# Reading an interface: minibinder mutations against a transposase IS200-like protein

A phenylalanine sits on a strand of the target, a transposase IS200-like protein from Cyanophyceae, where it meets both a strand and a helix of an 82-residue minibinder. However plausible they look, all structures and binding effects here are computed, not measured.

Target sequence: MALWRLYYHLIWATKERQPLITCDRETQLYSYIIGKADELGSIIHAIGGVENHIHLVASIPPKLSISDFVQNIKGSSAHYLNHLSSEQDAFGWQRGYGVFSLVFLLLSQYILTFSYQVR

Starting binder sequence: SLSFAFDDDSPEEERIANGFGRRVKRVVESGLSPREKLRRVRQLQRDLLDEVRGMDVSVLFSITMEALFFSAVGMLQAQANQ

The two are predicted to dock like this:
């Protein structure tokens, strides 16, 4: 379907840009986000970041707004991380997100380019 | 097809980001050669720097615009190498 070939590059940051995405949290966070996106009918093609912000490449079904997708992922992932750890700093996301979509025929090439922007 | 959102109600940054996003998209989707597209996108990046000169832009704006231009250039370079 033509609309499933729109690939969104999404970006958002941790609360006050604190380095909250520790090594212990990173794998759990990314795995959770991939699973949650699937529940929303969306596909995560790539995910990565550093300790204070995250990048995603995603396909989102047309009936789900980008804003609703982001709010669902941010809310549920912060809740999940806070329930997993009793000994780490409270996890929170900063308000807002960046998004853009570049219409390219070669998703694999875009994923390779994406990898240079994350760890 | 490009959008930018802030919770802190930063309409000027949203306007600038969406404007440059549309200009990058227009170049990418044009019939120009990949080399000419690269020249145009790199000029847009310089134009952005000029436009935000002296502004105290948010970190999210900076990260997003950097990602946009890095991604556009990377894809166009790959196309030029074909």
């Amino acid at each position: 379907m033509a609309l499933w070939r729109l690939y969104y590059h999404l970006i958002w940051a941790t609360k006050e840009r604190q380095p909250l995405i520790t090594c212990d949290r990173e794998t759990q966070l990314y795995s959770y986000i991939i699973g949650k996106a699937d529940e929303l009918g969306s596909i995560i093609h790539a995910i990565g970041g550093v300790e204070n912000h995250i990048h995603l490449v995603a396909s989102i079904p047309p009936k789900l707004s980008i804003s609703d997708f982001v709010q669902n992922i941010k809310g549920s992932s912060a809740h999940y991380l806070n329930h997993l750890s009793s000994e780490q700093d409270a996890f929170g996301w900063q308000r807002g997100y960046g998004v853009f979509s570049l219409v390219f025929l070669l998703l694999s090439q875009y994923i390779l380019t994406f990898s240079y922007q994350v760890r | 097809s490009l959008s930018f959102a802030f919770d802190d109600d930063s309409p000027e940054e949203e306007r600038i980001a969406n404007g440059f996003g549309r200009r990058v998209k227009r170049v990418v989707e044009s019939g120009l050669s990949p080399r000419e597209k690269l020249r145009r996108v790199r000029q847009l990046q310089r134009d952005l720097l000029d436009e935000v000169r002296g502004m105290d832009v948010s970190v999210l704006f900076s990260i997003t615009m950097e990602a946009l231009f890095f991604s556009a250039v990377g894809m166009l370079q790959a196309q030029a190498n074909q």

That phenylalanine is the target's F100. The binder's first strand lies along target residues G96 to S101, while its third helix runs from the target's R17, past I11 and F100, to Q109. Each mutant is compared with the parent sequence, meaning the best design up to that point.

## 1. I63S

For I63S, predicted binding to the target is far lower. In the parent sequence, I63 on the third helix packs against the target's I11 and H53. With serine, the binder has no reliable modelled position. A likely reason is that a hydroxyl gives up water to enter this partly hydrophobic spot and gets little in return. Isoleucine stays.

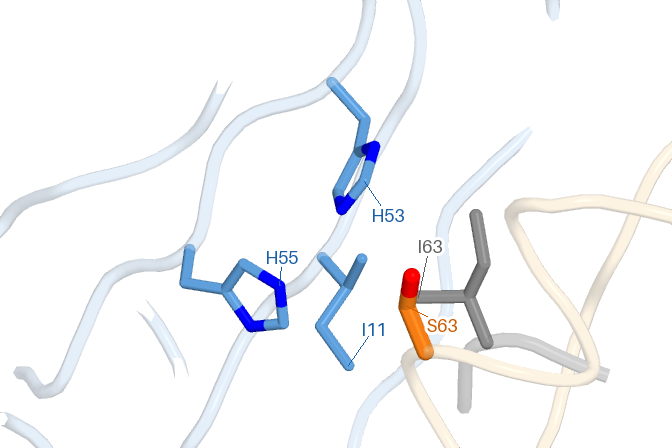
I63S, with the old side chain in gray, the new one in orange, and target residues I11, H53 and H55 in blue. Dashes in these pictures mark polar contacts in a single prediction; the discussion ignores those that don't recur across predictions.

## 2. D7V

If D7V is introduced into the binder, binding is expected to improve. Aspartate on the first strand touches only the target's G96. Valine also packs against the target's Y97 and makes a backbone-to-backbone hydrogen bond with it. Valine favors strands and is easier to bury than a charged group, which may help the strands pair.

The pose shifts as well. Binder S3, L60 and F70 gain contacts with target S101, W12 and Y110, respectively, while binder T64 leaves target G98 and binder F70 leaves target T113 and Y116. This mutant becomes the parent sequence.

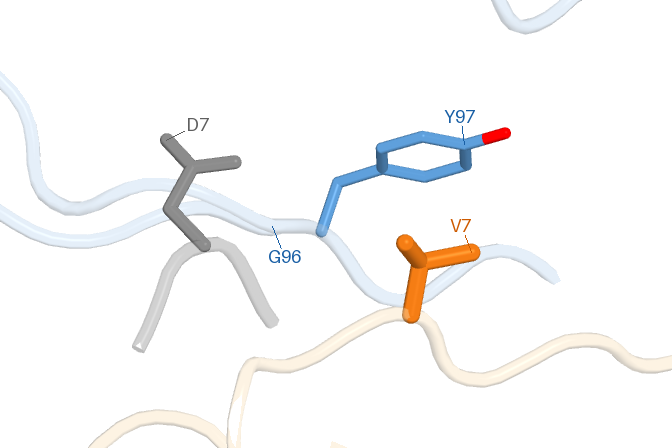
D7V beside target G96 and Y97, with the old binder laid onto the new pose.

## 3. L60G

Next to the parent sequence, the L60G mutant is predicted to bind far worse. Leucine reaches from the third helix to the target's I11, W12, G96 and Y97, and without it no convincing complex forms in the model. Glycine probably empties this hydrophobic patch and may loosen the helix too. L60 is retained.

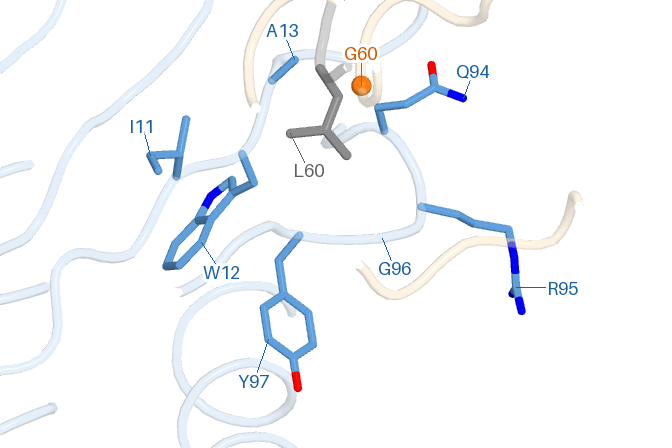
L60G among target I11, W12, A13, Q94, R95, G96 and Y97.

## 4. S58E

For S58E, computed binding is much lower. This binder loop serine only grazes the target's R17, yet the mutant cannot be placed with confidence. Glutamate near arginine might look attractive, and the contacts do not explain the loss. The mutation is dropped.

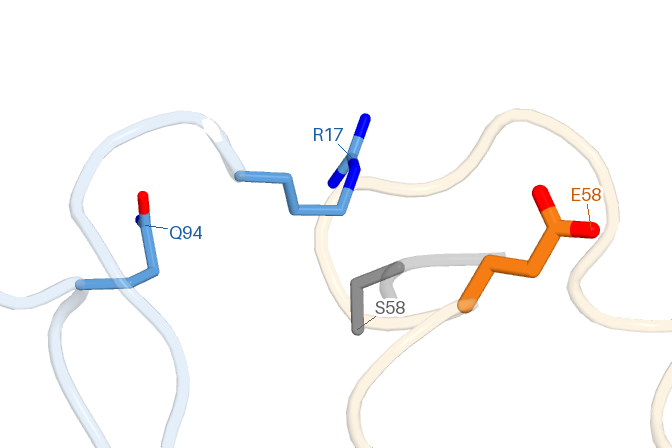
S58E near target R17 and Q94.

## 5. F6N

If F6N is introduced, binding is predicted to weaken sharply. The binder's F6 makes only glancing contact with target Y97 and G98, but asparagine leaves the pose uncertain. Perhaps the ring steadies the first strand within the binder's own fold, a job a small polar side chain would do poorly. The parent sequence keeps F6.

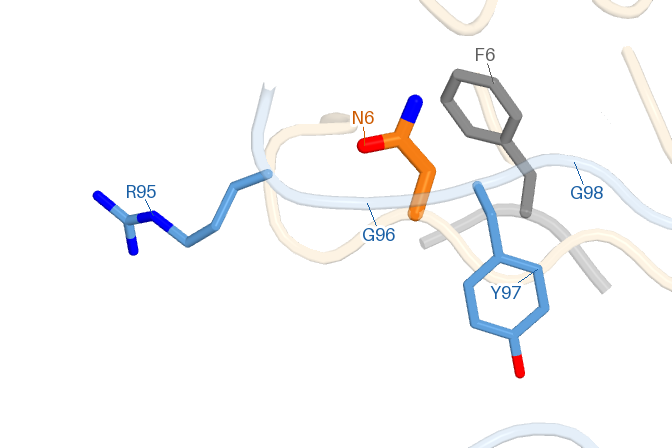
F6N alongside target R95, G96, Y97 and G98.

## 6. D9Y

Compared with the parent sequence, D9Y binds far worse in the prediction. Aspartate in this binder loop lies against the target's R95 and forms a salt bridge with it, whereas the tyrosine mutant has no dependable pose. Either the lost charge or the added bulk could be responsible, and this mutant alone cannot separate them. It is set aside.

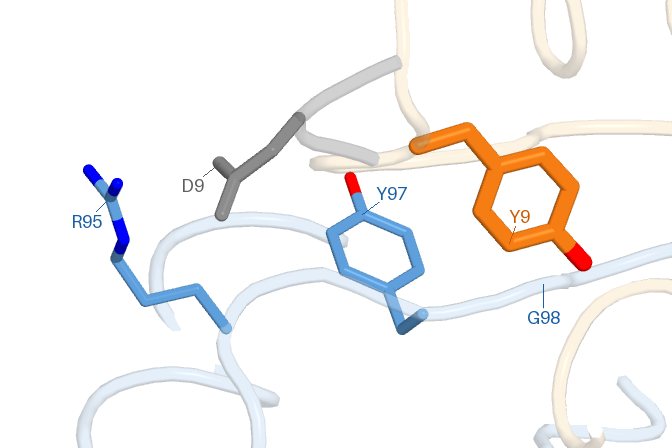
D9Y laid onto the earlier design's pose, with target R95, Y97 and G98.

## 7. A72V

For A72V, predicted binding is higher. Alanine at this third-helix position has no lasting contact with the target, but valine reaches the target's L102. Binder L2 now packs there too, suggesting that the added methyl groups complete a small hydrophobic cluster.

Binder S1 gains a backbone hydrogen bond with target V103, and binder D9 gains a hydrogen bond to target Q94. A bond from binder S3 to target S101 is lost, as is the contact of binder F70 with target Y110. A72V joins D7V in the parent sequence.

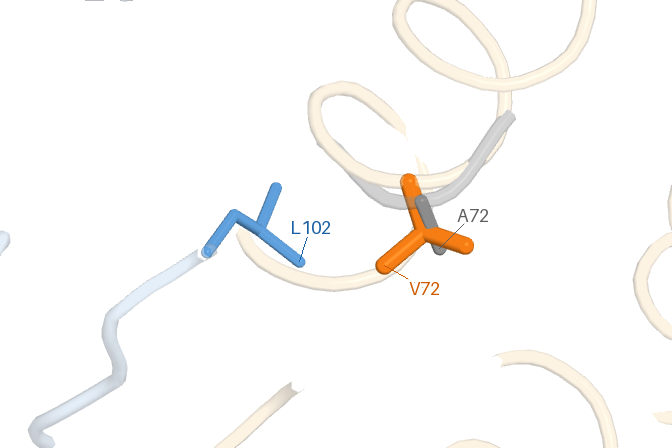
A72V next to target L102.

## 8. I63A

If I63A is introduced, binding is expected to improve. Alanine keeps the contact with target H53 and gives up target I11. Binder T64 now packs against that isoleucine, and binder V59 gains the target's A13 and N52.

A smaller side chain may let its neighbors settle closer. Serine is small too, but it is polar and less favorable in a helix, which could explain its opposite result, although that comes from an earlier parent sequence. I63A is carried forward.

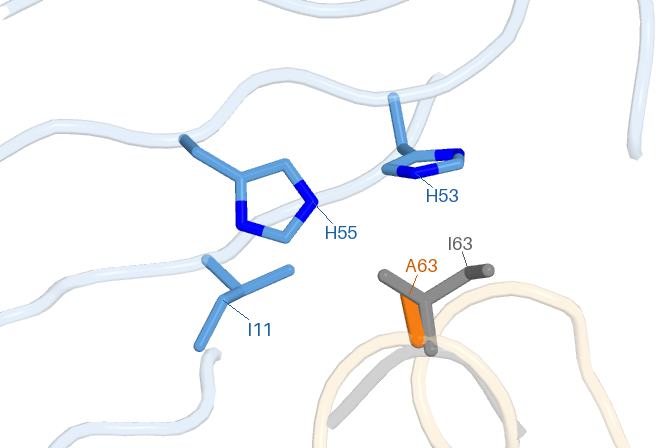
I63A with target I11, H53 and H55.

## 9. S1H

Next to the parent sequence, S1H is predicted to bind about equally well. The binder's first residue keeps its backbone hydrogen bond with target V103, and histidine adds packing there. Binder S3 also gains a hydrogen bond to target S101. Such additions may be worth little near a mobile chain end, and serine stays.

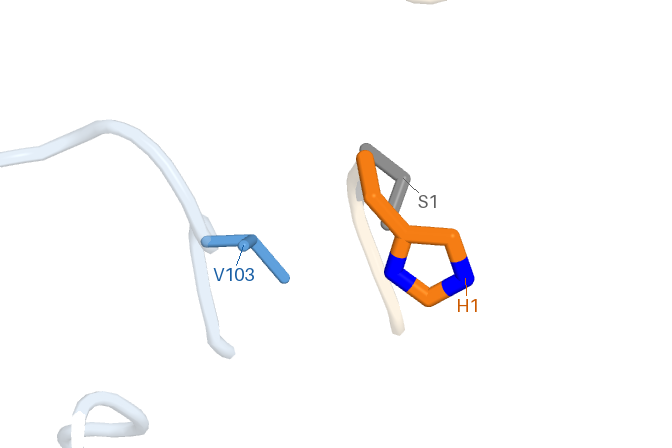
S1H beside target V103.

## 10. M75F

For M75F, modelled binding is steady. Both side chains extend from the third helix to the target's L102 and L105, so this patch seems to accept either a flexible chain or a ring. With the ring present, however, binder V72 loses touch with target L102. The parent sequence keeps methionine.

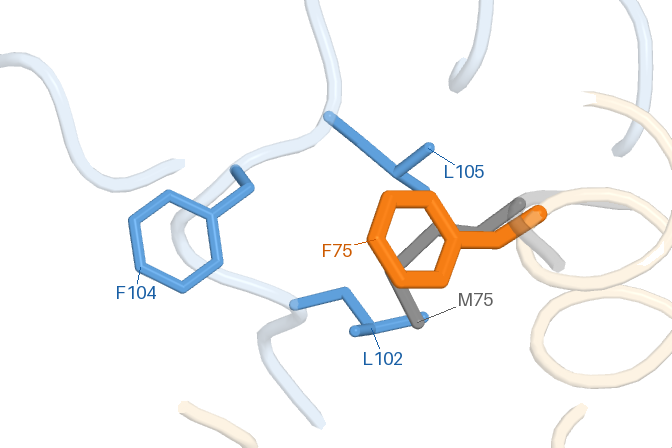
M75F with target L102, F104 and L105.

## 11. L68F

If L68F is introduced, predicted binding stays about the same. Either residue on the third helix rests against the target's F100. Binder S1 and S3 gain hydrogen bonds to target S101, but the bond from binder S1 to target V103 disappears, and binder L2 and V72 leave target L102. These gains and losses may cancel. Leucine remains.

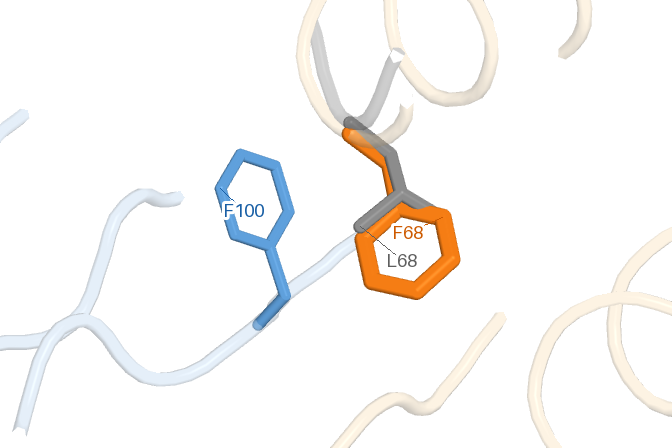
L68F next to target F100.

## 12. L60I

Relative to the parent sequence, L60I is computed to bind about as well. Isoleucine holds on to target W12, G96 and Y97, trading I11 for A13 and Q94, while binder F70 picks up target T113 and Y116. Taken with the glycine result, this suggests that position 60 needs hydrophobic bulk more than one exact shape. The mutation is not adopted.

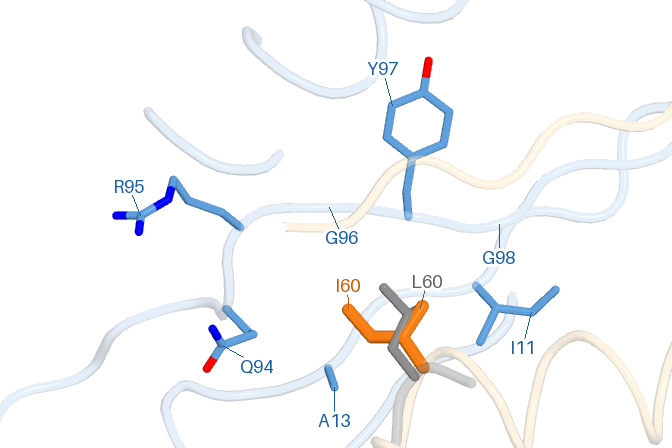
L60I among target I11, A13, Q94, R95, G96, Y97 and G98.

## 13. V7Q

For V7Q, predicted binding holds steady. Glutamine preserves the packing against target G96 and Y97 and the backbone bond with the latter. Binder L60 adds target Q94, and binder F70 adds target T113 and Y116.

Since a polar residue serves here too, the benefit of D7V probably comes from removing aspartate, which is charged and poorly suited to strands, more than from adding hydrophobicity. Valine is kept.

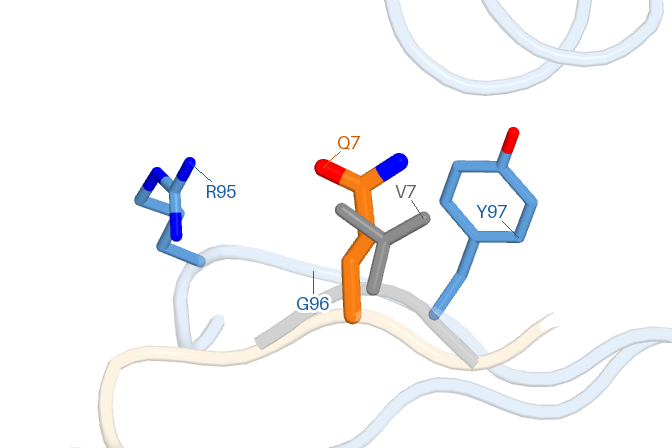
V7Q alongside target R95, G96 and Y97.

## 14. D9S

If D9S is introduced, binding is expected to stay about the same. Serine loses both the packing and the salt bridge with target R95 and finds no stable replacement. The bridge therefore appears dispensable, which points to tyrosine's bulk as the likelier problem in D9Y. The parent sequence is unchanged.

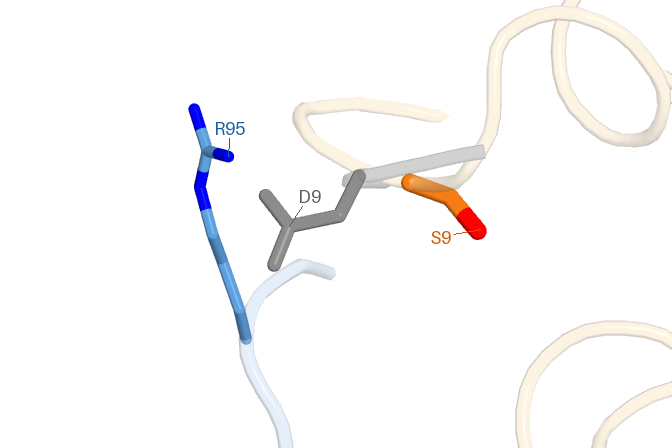
D9S near target R95.

## 15. V72L

Next to the parent sequence, V72L binds about equally well in the model. Leucine touches target L102 just as valine does, and binder F70 gains target T113. Once a side chain at position 72 is large enough to reach its partner, further length seems to add little. Valine stays.

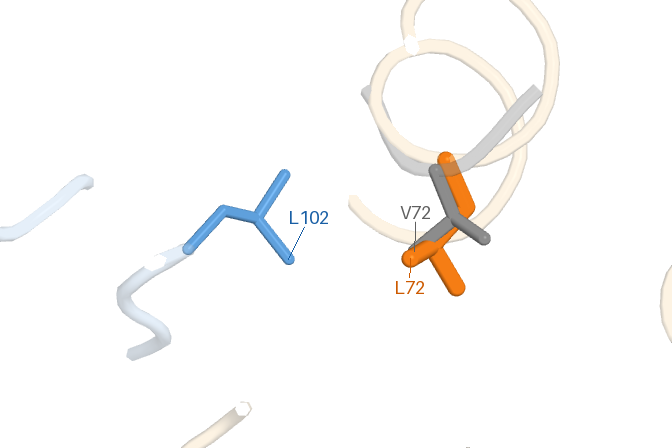
V72L beside target L102.

## 16. S1A

For S1A, computed binding is essentially level. Alanine retains the backbone bond with target V103 and also packs against it, while binder F70 reaches target T113 and Y116. The serine hydroxyl appears unnecessary, but removing it brings no clear benefit, so S1A is left out.

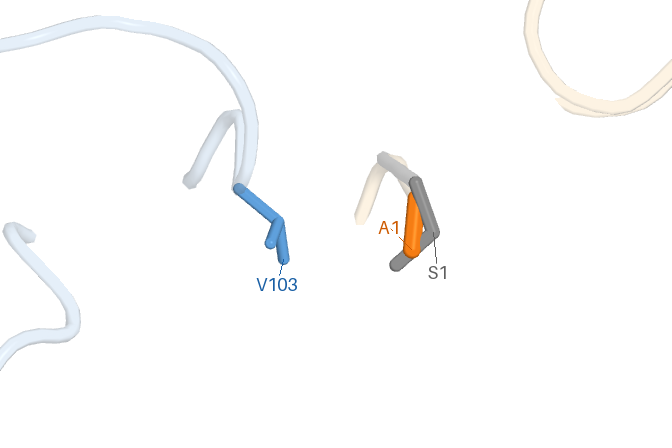
S1A next to target V103.

## 17. S3G

If S3G is introduced, predicted binding changes little. Glycine on the first strand keeps the backbone pairing with target S101 and makes a further hydrogen bond to it, and binder M75 gains target L106. In exchange, binder S1 loses its bond with target V103, and binder L2 and V72 lose target L102. The trade looks roughly even, and serine is retained.

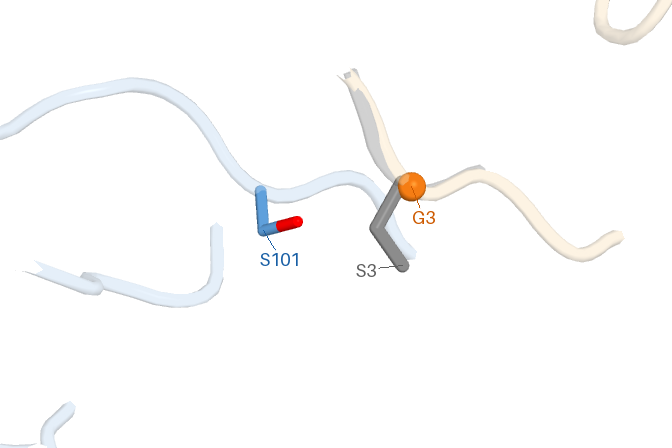
S3G with target S101.

## 18. S1G

Compared with the parent sequence, S1G is predicted to bind about as well. The hydrogen bond with target V103 uses only backbone atoms and survives without a side chain. That may be why serine, histidine, alanine and glycine all fare alike here. The parent sequence stands.

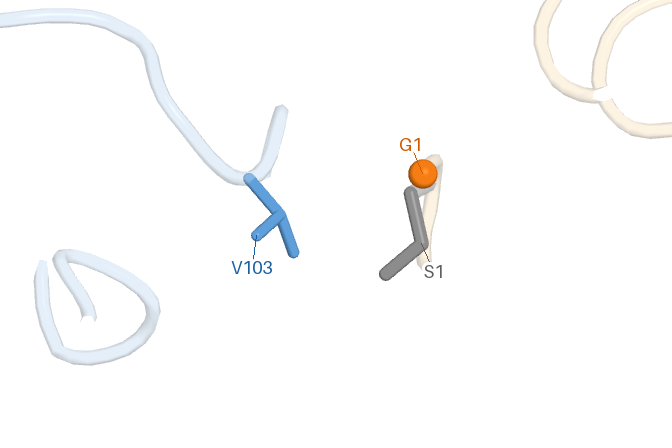
S1G near target V103.

## The resulting design

The best design overall carries D7V, I63A and A72V, and it is predicted to bind far better than the starting binder, with a confidently modelled interface.

Final binder sequence: SLSFAFVDDSPEEERIANGFGRRVKRVVESGLSPREKLRRVRQLQRDLLDEVRGMDVSVLFSATMEALFFSVVGMLQAQANQ

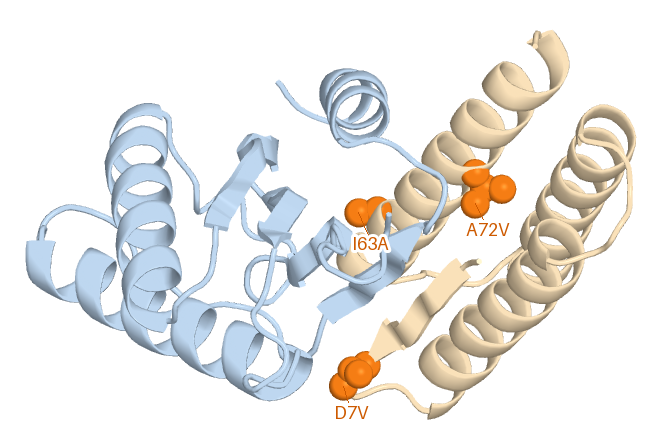
The whole final complex, with the target in pale blue, the binder in pale orange, and the side chains that differ from the start as orange spheres.

## What this target wants from a binder

The predictions favor a binder that pairs with the target's backbone, joining binder positions 1, 3, 5 and 7 to target V103, S101, V99 and Y97. Position 1 tolerates varied side chains, and position 3 accepts serine or glycine. Position 7 does better with an uncharged residue, valine or glutamine, than with aspartate.

Along the third helix, they favor nonpolar side chains sized to their sites. Binder position 60 suits leucine or isoleucine against target W12 and Y97, while position 63 suits alanine beside target H53. Leucine or phenylalanine at binder position 68 covers target F100. Valine or leucine at position 72 reaches target L102, and methionine or phenylalanine at position 75 spans target L102 and L105.

The binder choices to avoid, according to the predictions, are glycine at 60, serine at 63, asparagine at 6, glutamate at 58 and tyrosine at 9. Contacts alone are an incomplete guide: the binder's F6 and S58 hardly meet the target yet are sensitive to the replacements tried, while its salt bridge to target R95 can be given up with little change in predicted binding.